# Mutating a nanobody against a transcobalamin-like domain

The starting nanobody covered a mixed surface of aromatic side chains and a partly acidic loop on its target, a transcobalamin-like C-terminal domain-containing protein from Bacillaceae. All structures and binding outcomes here were computed, and none was measured in an assay.

Target: MKKWLFSFLVVLVMLTGCANDGEGASSEVTDPIDVDIIISLDNDAERLVDETLTVNDGANLLEVLTDEYDIEKTADGFIQSIEGHAQTSSAFWLFDVNGAPSEVGAGDVELSDGDDIHFDLHEYEG

Starting nanobody: QVQLQESGGGLVQPGGSLRLSCAASGSTISGDVVGWYRQDPGKGRELVALIYSDGYKIYAGSVKGRFTISRDNAKNTVYLEMSSLKPEDTAVYYCNALKYDDDGNVEDFWGQGTQVTVSS

Residues are numbered sequentially along each chain, not by an antibody scheme. Initially, the binder's CDR2 lay against target Phe78, Phe92 and the Ser102–Asp108 loop, while framework Tyr37 and Leu47 met target Tyr124. Each variant was built on the current lead, the best design so far, and replaced it only if predicted to bind better.

## CDR2 and CDR1

With Y56H and I58M, predicted binding fell sharply. In CDR2, Tyr56 had rested on target Phe78 and Gly105 and hydrogen-bonded to the Ile79 backbone, while Ile58 touched target Phe92. A smaller ring and a more flexible chain may have loosened this fit, but no reliable pose emerged.

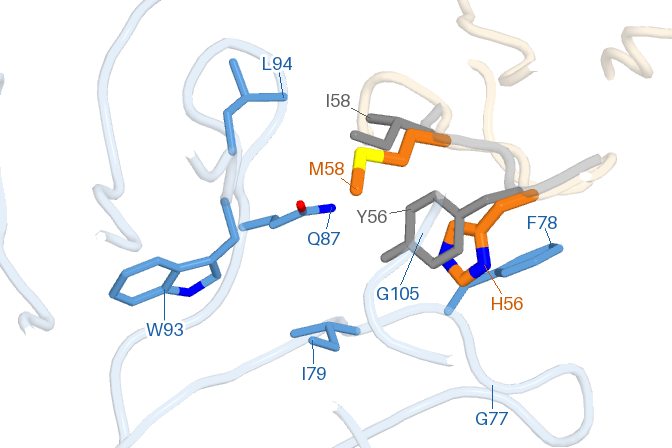
Y56H and I58M on the earlier pose near target Phe78 and Gly105, with old side chains gray, new ones orange and target residues blue. The close-ups each come from a single predicted structure, whose polar contacts are dashed; a bond that most other predictions lack is treated as absent in the text.

The I58F, Y59F mutant was predicted to bind far less avidly than the current lead. Ile58 had leaned on target Phe92, which Tyr59 only grazed. A rigid ring at 58 may have been awkward to fit, although the variant could not be placed with confidence.

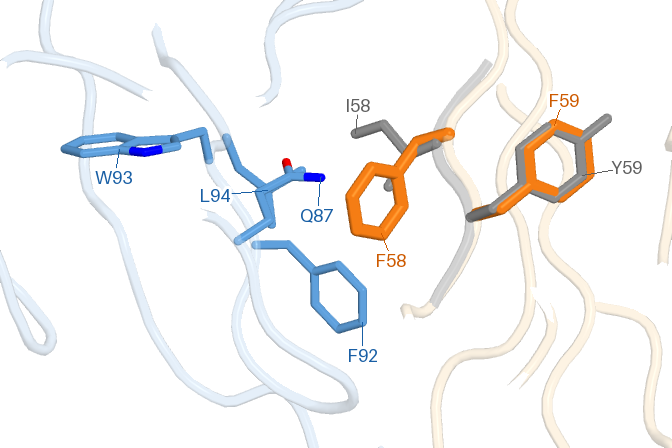
I58F and Y59F on the earlier pose near target Phe92.

G31N with Y59F was expected to strengthen the complex, and this variant became the lead. Neither CDR1 Asn31 nor Phe59 touched the target steadily. The pose shifted, and binder Tyr37 lost its packing and hydrogen bond with target Tyr124, so the contacts did not explain the gain. They did show that a binder with Phe59 could still dock, casting suspicion on I58F in the previous variant.

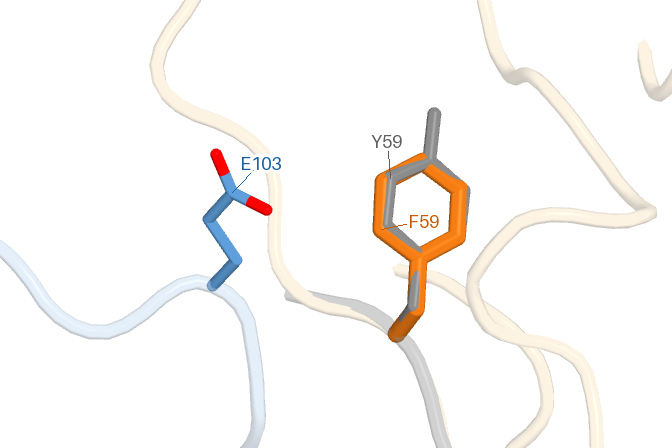
Y59F near target Glu103, with the old binder laid onto the new pose.

## CDR3 and its CDR2 neighbors

Modelled binding dropped steeply with D102P and D103Y. Neither CDR3 aspartate had held a steady contact, and the variant had no trustworthy pose. Proline restricts the backbone, so a distorted loop was one possible cause.

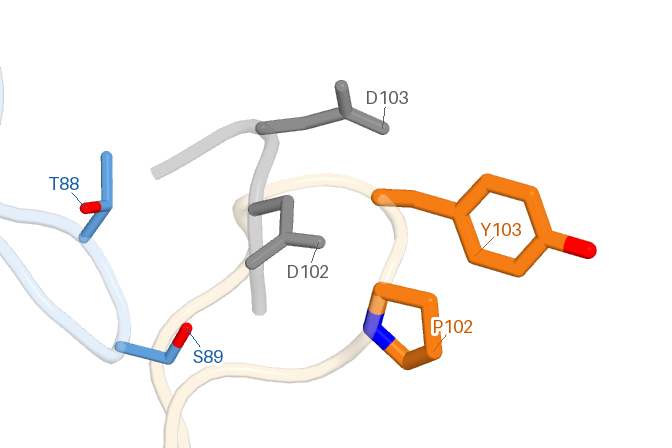
D102P and D103Y on the earlier pose near target Thr88 and Ser89.

The L50F, Y100F, V106T mutant was predicted to bind less avidly than the lead. None of these positions had been in steady contact. Now Phe50, Phe100 and binder Val33 met target Phe78, Phe100 also reached Gln87–Ser89, and Thr106 hydrogen-bonded to target Gln80. The added contacts left the decline unexplained.

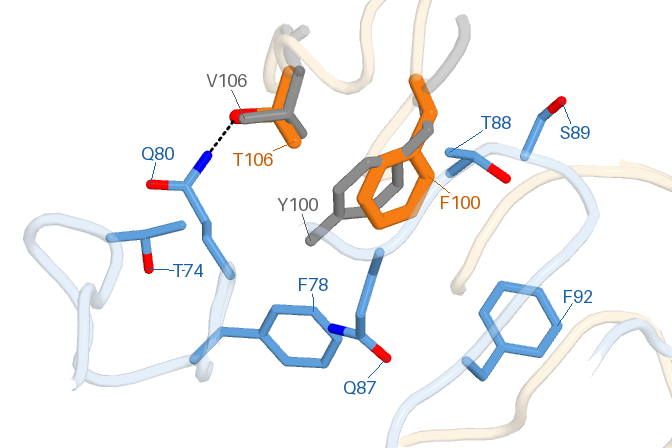
Y100F and V106T near target Phe78, Gln80 and Gln87–Ser89.

Y52V, D54L and G104T were expected to weaken the complex greatly. Before, Tyr52 had brushed target Leu94 and the other positions had no steady partner. In a shifted pose, Val52 met target Phe92, but Leu54 only skimmed Tyr124 and Gly126, and Thr104 skimmed Gln87. Binder Val33 and Ser53 gained packing, yet the smaller side chains at 52 and 54 may have covered the aromatic surface poorly.

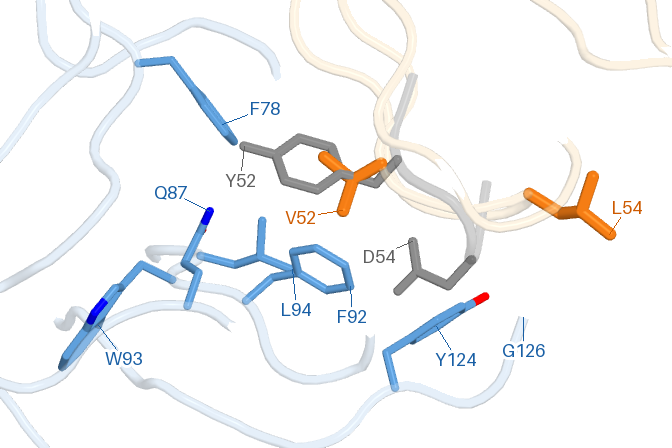
Y52V and D54L near target Phe92, Leu94 and Tyr124.

With I58V and L98P, computed binding went far down. Neither residue had steadily touched the target in the lead, and no dependable pose was found. Proline at the base of CDR3 removes a backbone hydrogen-bond donor and may have disturbed the nanobody itself.

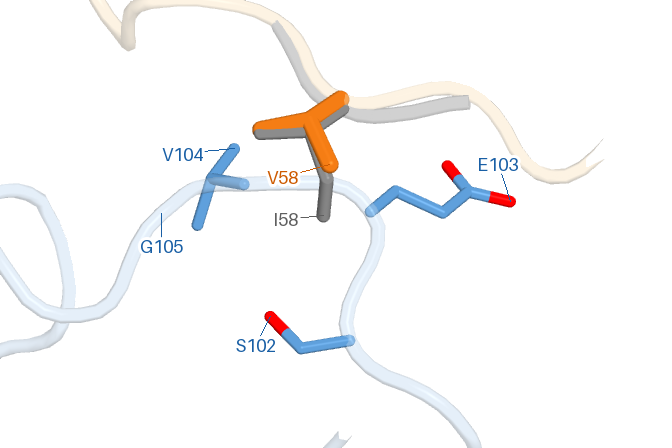
I58V on the earlier pose near target Ser102–Gly105.

## Around the target's aromatic residues

The L50F, D54W mutant was predicted to bind more avidly, and became the lead. Both CDR2 positions had lacked steady partners. In a new pose, Phe50 lay against target Phe78, and Trp54 spread across target Phe92, Leu94 and Tyr124, a nonpolar patch well suited to a broad indole ring. Binder Arg45 gained a salt bridge to target Asp76, while Val33 and Tyr100 gained packing on target Phe78 and Phe92, respectively. Since L50F had also appeared in a weaker variant, Trp54 was the likelier driver, though it was never tested alone.

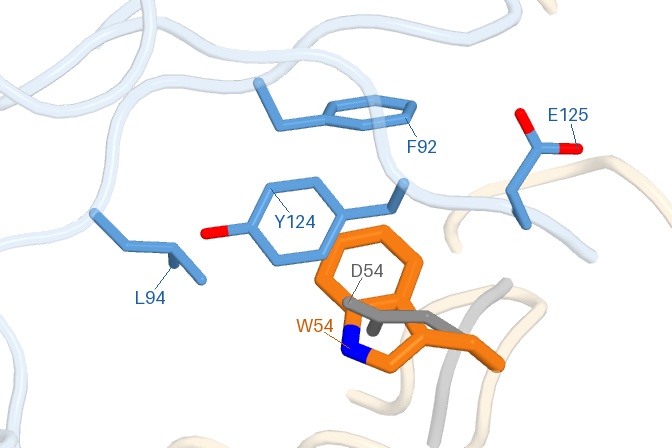
D54W near target Phe92, Leu94 and Tyr124.

Y52I with W54D was expected to leave a much weaker complex. Ile52 kept Tyr52's contacts with target Phe92 and Leu94 but lost Phe78, and Asp54 merely grazed target Tyr124. The Arg45 salt bridge vanished, as did the backbone hydrogen bond from binder Asp101 to target Ser89. A small, charged side chain probably could not replace tryptophan's nonpolar cover.

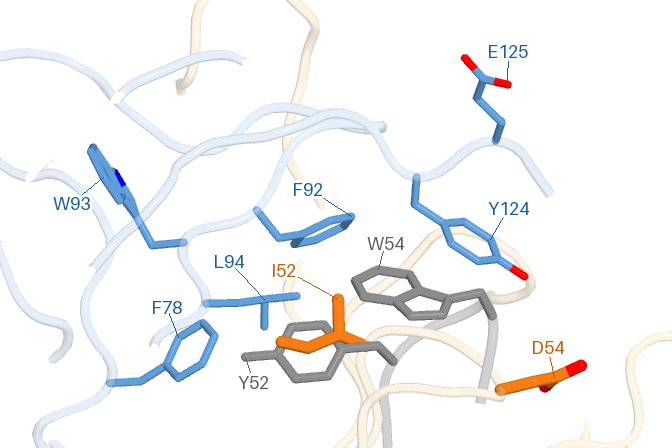
Y52I and W54D near target Phe78, Phe92, Leu94 and Tyr124.

Predicted binding fell a long way with L98I, D101S and V106I in CDR3. Position 98 still met target Phe78, 101 kept its backbone bond to Ser89, and 106 still brushed Gln80. These unchanged contacts offered no explanation.

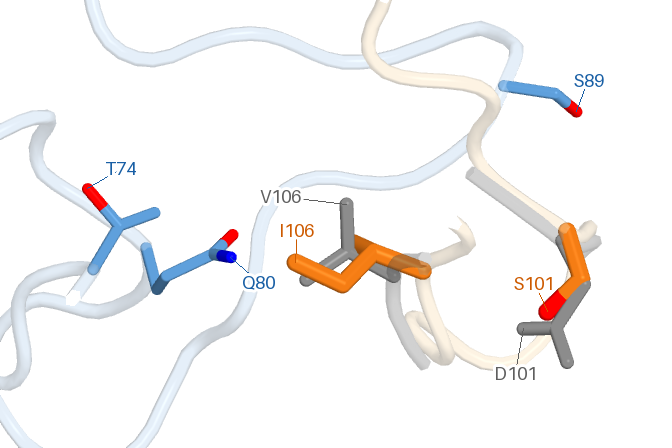
D101S and V106I near target Gln80 and Ser89.

The F50D, I58K mutant was modelled as binding far less avidly than the lead. Phe50 had rested on target Phe78 and Ile58 on target Val104. No credible pose remained, plausibly because charges are costly to bury against nonpolar partners.

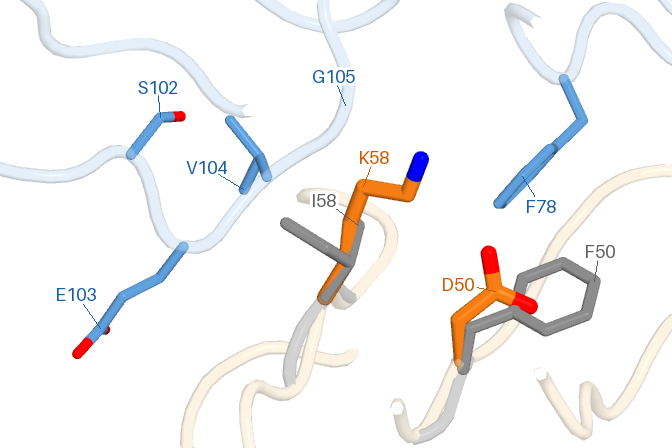
F50D and I58K on the earlier pose near target Phe78 and Val104.

F50L, Y52I and F59Y were expected to weaken the complex severely. Leu50 still touched target Phe78, and Tyr59 kept Phe59's backbone hydrogen bond to target Glu103. Ile52, however, held only target Phe92, losing Phe78 and Leu94. The Arg45 salt bridge and Tyr100's packing on target Phe92 also disappeared. Removing rings at 50 and 52 may have left the center underfilled.

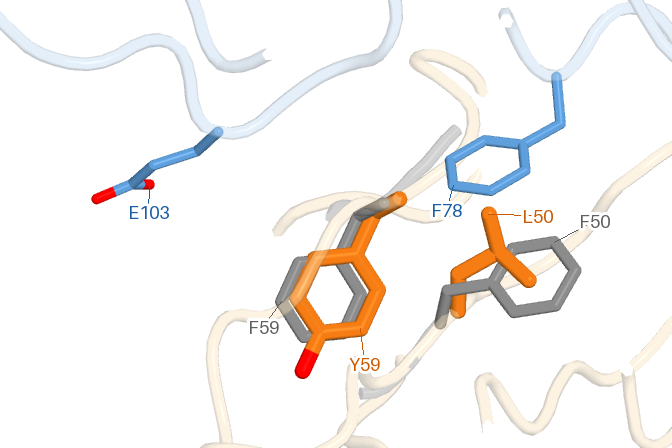
F50L and F59Y near target Phe78 and Glu103.

With Y56L, I58S and F59N, predicted binding declined steeply. Tyr56 had lain on target Leu94 and hydrogen-bonded to the Ser102 backbone, Ile58 had met Val104, and Phe59 had paired with the Glu103 backbone. The pose became unreliable, perhaps because leucine has no hydroxyl and serine offers little nonpolar surface.

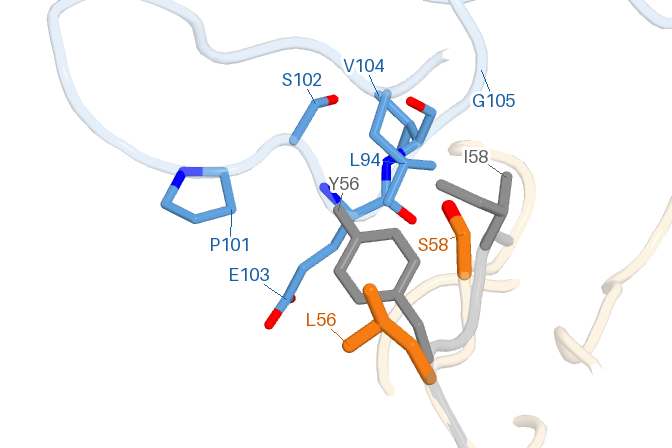
Y56L and I58S on the earlier pose near target Leu94, Ser102 and Val104.

## Around the target's Gln87–Ser89 loop

The S53R, K99R, Y100L mutant was predicted to bind more avidly, and took over as lead. Ser53 had lacked a steady partner, whereas the long Arg53 hydrogen-bonded to the backbone of target Ser89 and Tyr124. Position 99 remained without steady contact. Leu100 kept Tyr100's packing on target Gln87 and Thr88, but gave up Ser89, Phe92 and the hydrogen bond to Gln87. Binder Val33 also left target Phe92, and Tyr52 left Phe78. Arginine's new bonds may have outweighed these losses, but no variant separated the mutations.

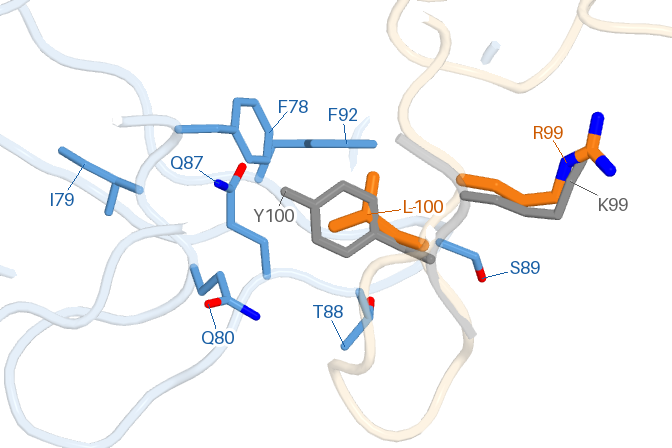
Y100L and K99R near target Gln87–Ser89 and Phe92.

K57Y with L100R was expected to weaken the complex greatly. Lys57 had only skimmed target Glu103, while Leu100 sat against Gln87 and Thr88. Arginine may have fitted that spot poorly, but without a dependable pose the cause stayed open.

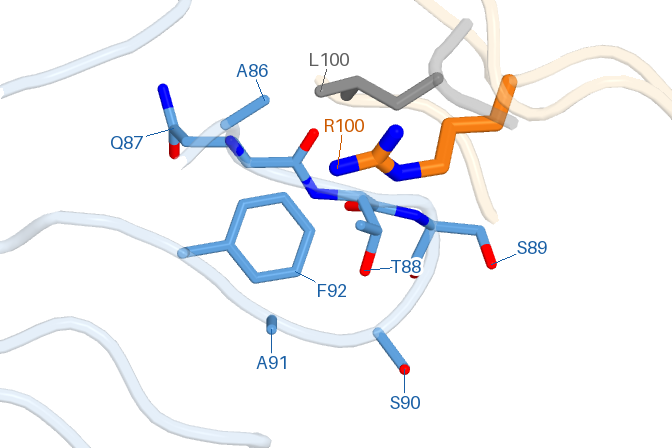
L100R on the earlier pose near target Gln87 and Thr88.

Computed binding dropped sharply with L100E and G104A. Glu100 hydrogen-bonded to target Gln80 and still met Gln87, but lost Thr88. Gly104 had lightly touched target Gln80 and Ala86–Thr88, whereas Ala104 brushed only Gln87. The Arg45 salt bridge and Asp101's backbone bond were lost too, suggesting that the added charge or methyl group unseated CDR3.

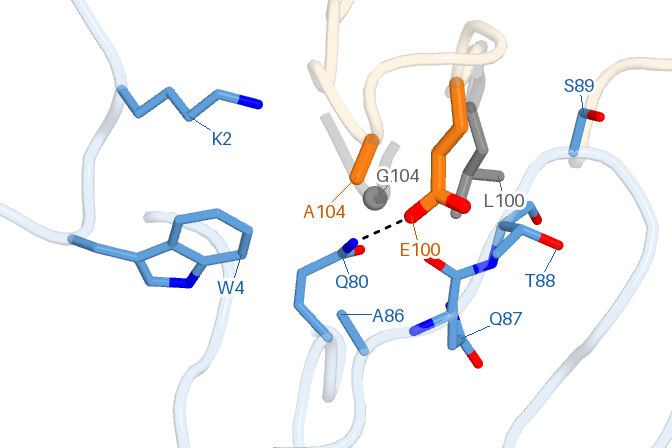
L100E and G104A near target Gln80 and Ala86–Ser89.

The I58V, L100F mutant was predicted to bind far less avidly than the lead. Valine shortened the side chain that had met target Val104, and phenylalanine enlarged the one against Gln87 and Thr88. Either could have spoiled the fit, and no convincing pose was found.

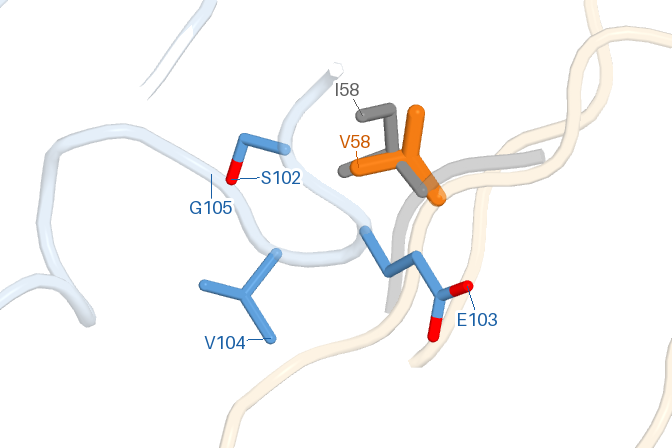
I58V on the earlier pose near target Ser102–Gly105.

## The whole interface

The best design carried G31N, L50F, S53R, D54W, Y59F, K99R and Y100L. It had a confidently modelled interface and was predicted to bind far better than the starting nanobody.

Final nanobody: QVQLQESGGGLVQPGGSLRLSCAASGSTISNDVVGWYRQDPGKGRELVAFIYRWGYKIFAGSVKGRFTISRDNAKNTVYLEMSSLKPEDTAVYYCNALRLDDDGNVEDFWGQGTQVTVSS

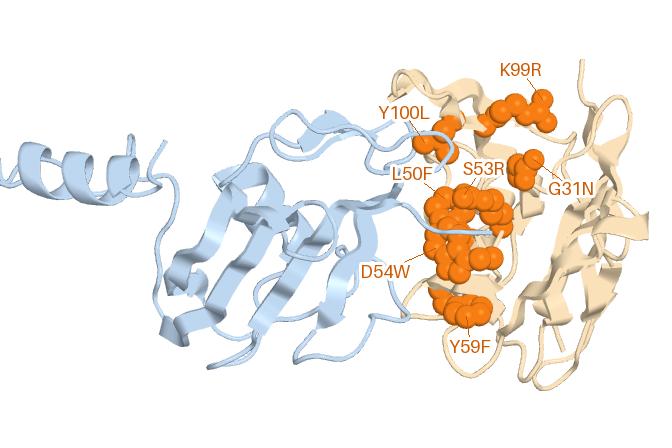
The final complex, with the target pale blue, the binder pale orange and side chains that differ from the start as orange spheres.

The predictions favored an aromatic CDR2 center: Phe50 on target Phe78, Tyr52 and Trp54 over target Phe92 and Leu94, with Trp54 reaching Tyr124, and Tyr56 against target Leu94 and Pro101. Aliphatic side chains flanked it, with Val33 and Leu98 on target Phe78, Ile58 on Val104, and Leu100 on Gln87 and Thr88.

At the rim, the favored design used Arg53 to bond to the target backbone, and Arg45 and Lys64 to form salt bridges with target Asp76 and Glu103. The backbones of binder Phe59 and Asp101 paired with target Glu103 and Ser89.

The predictions disfavored variants with smaller side chains at 52 or 56, charges at 50, 54 or 100, prolines in CDR3, or any tested replacement of Ile58. Because mutations always came in groups, these preferences are inferences about individual positions.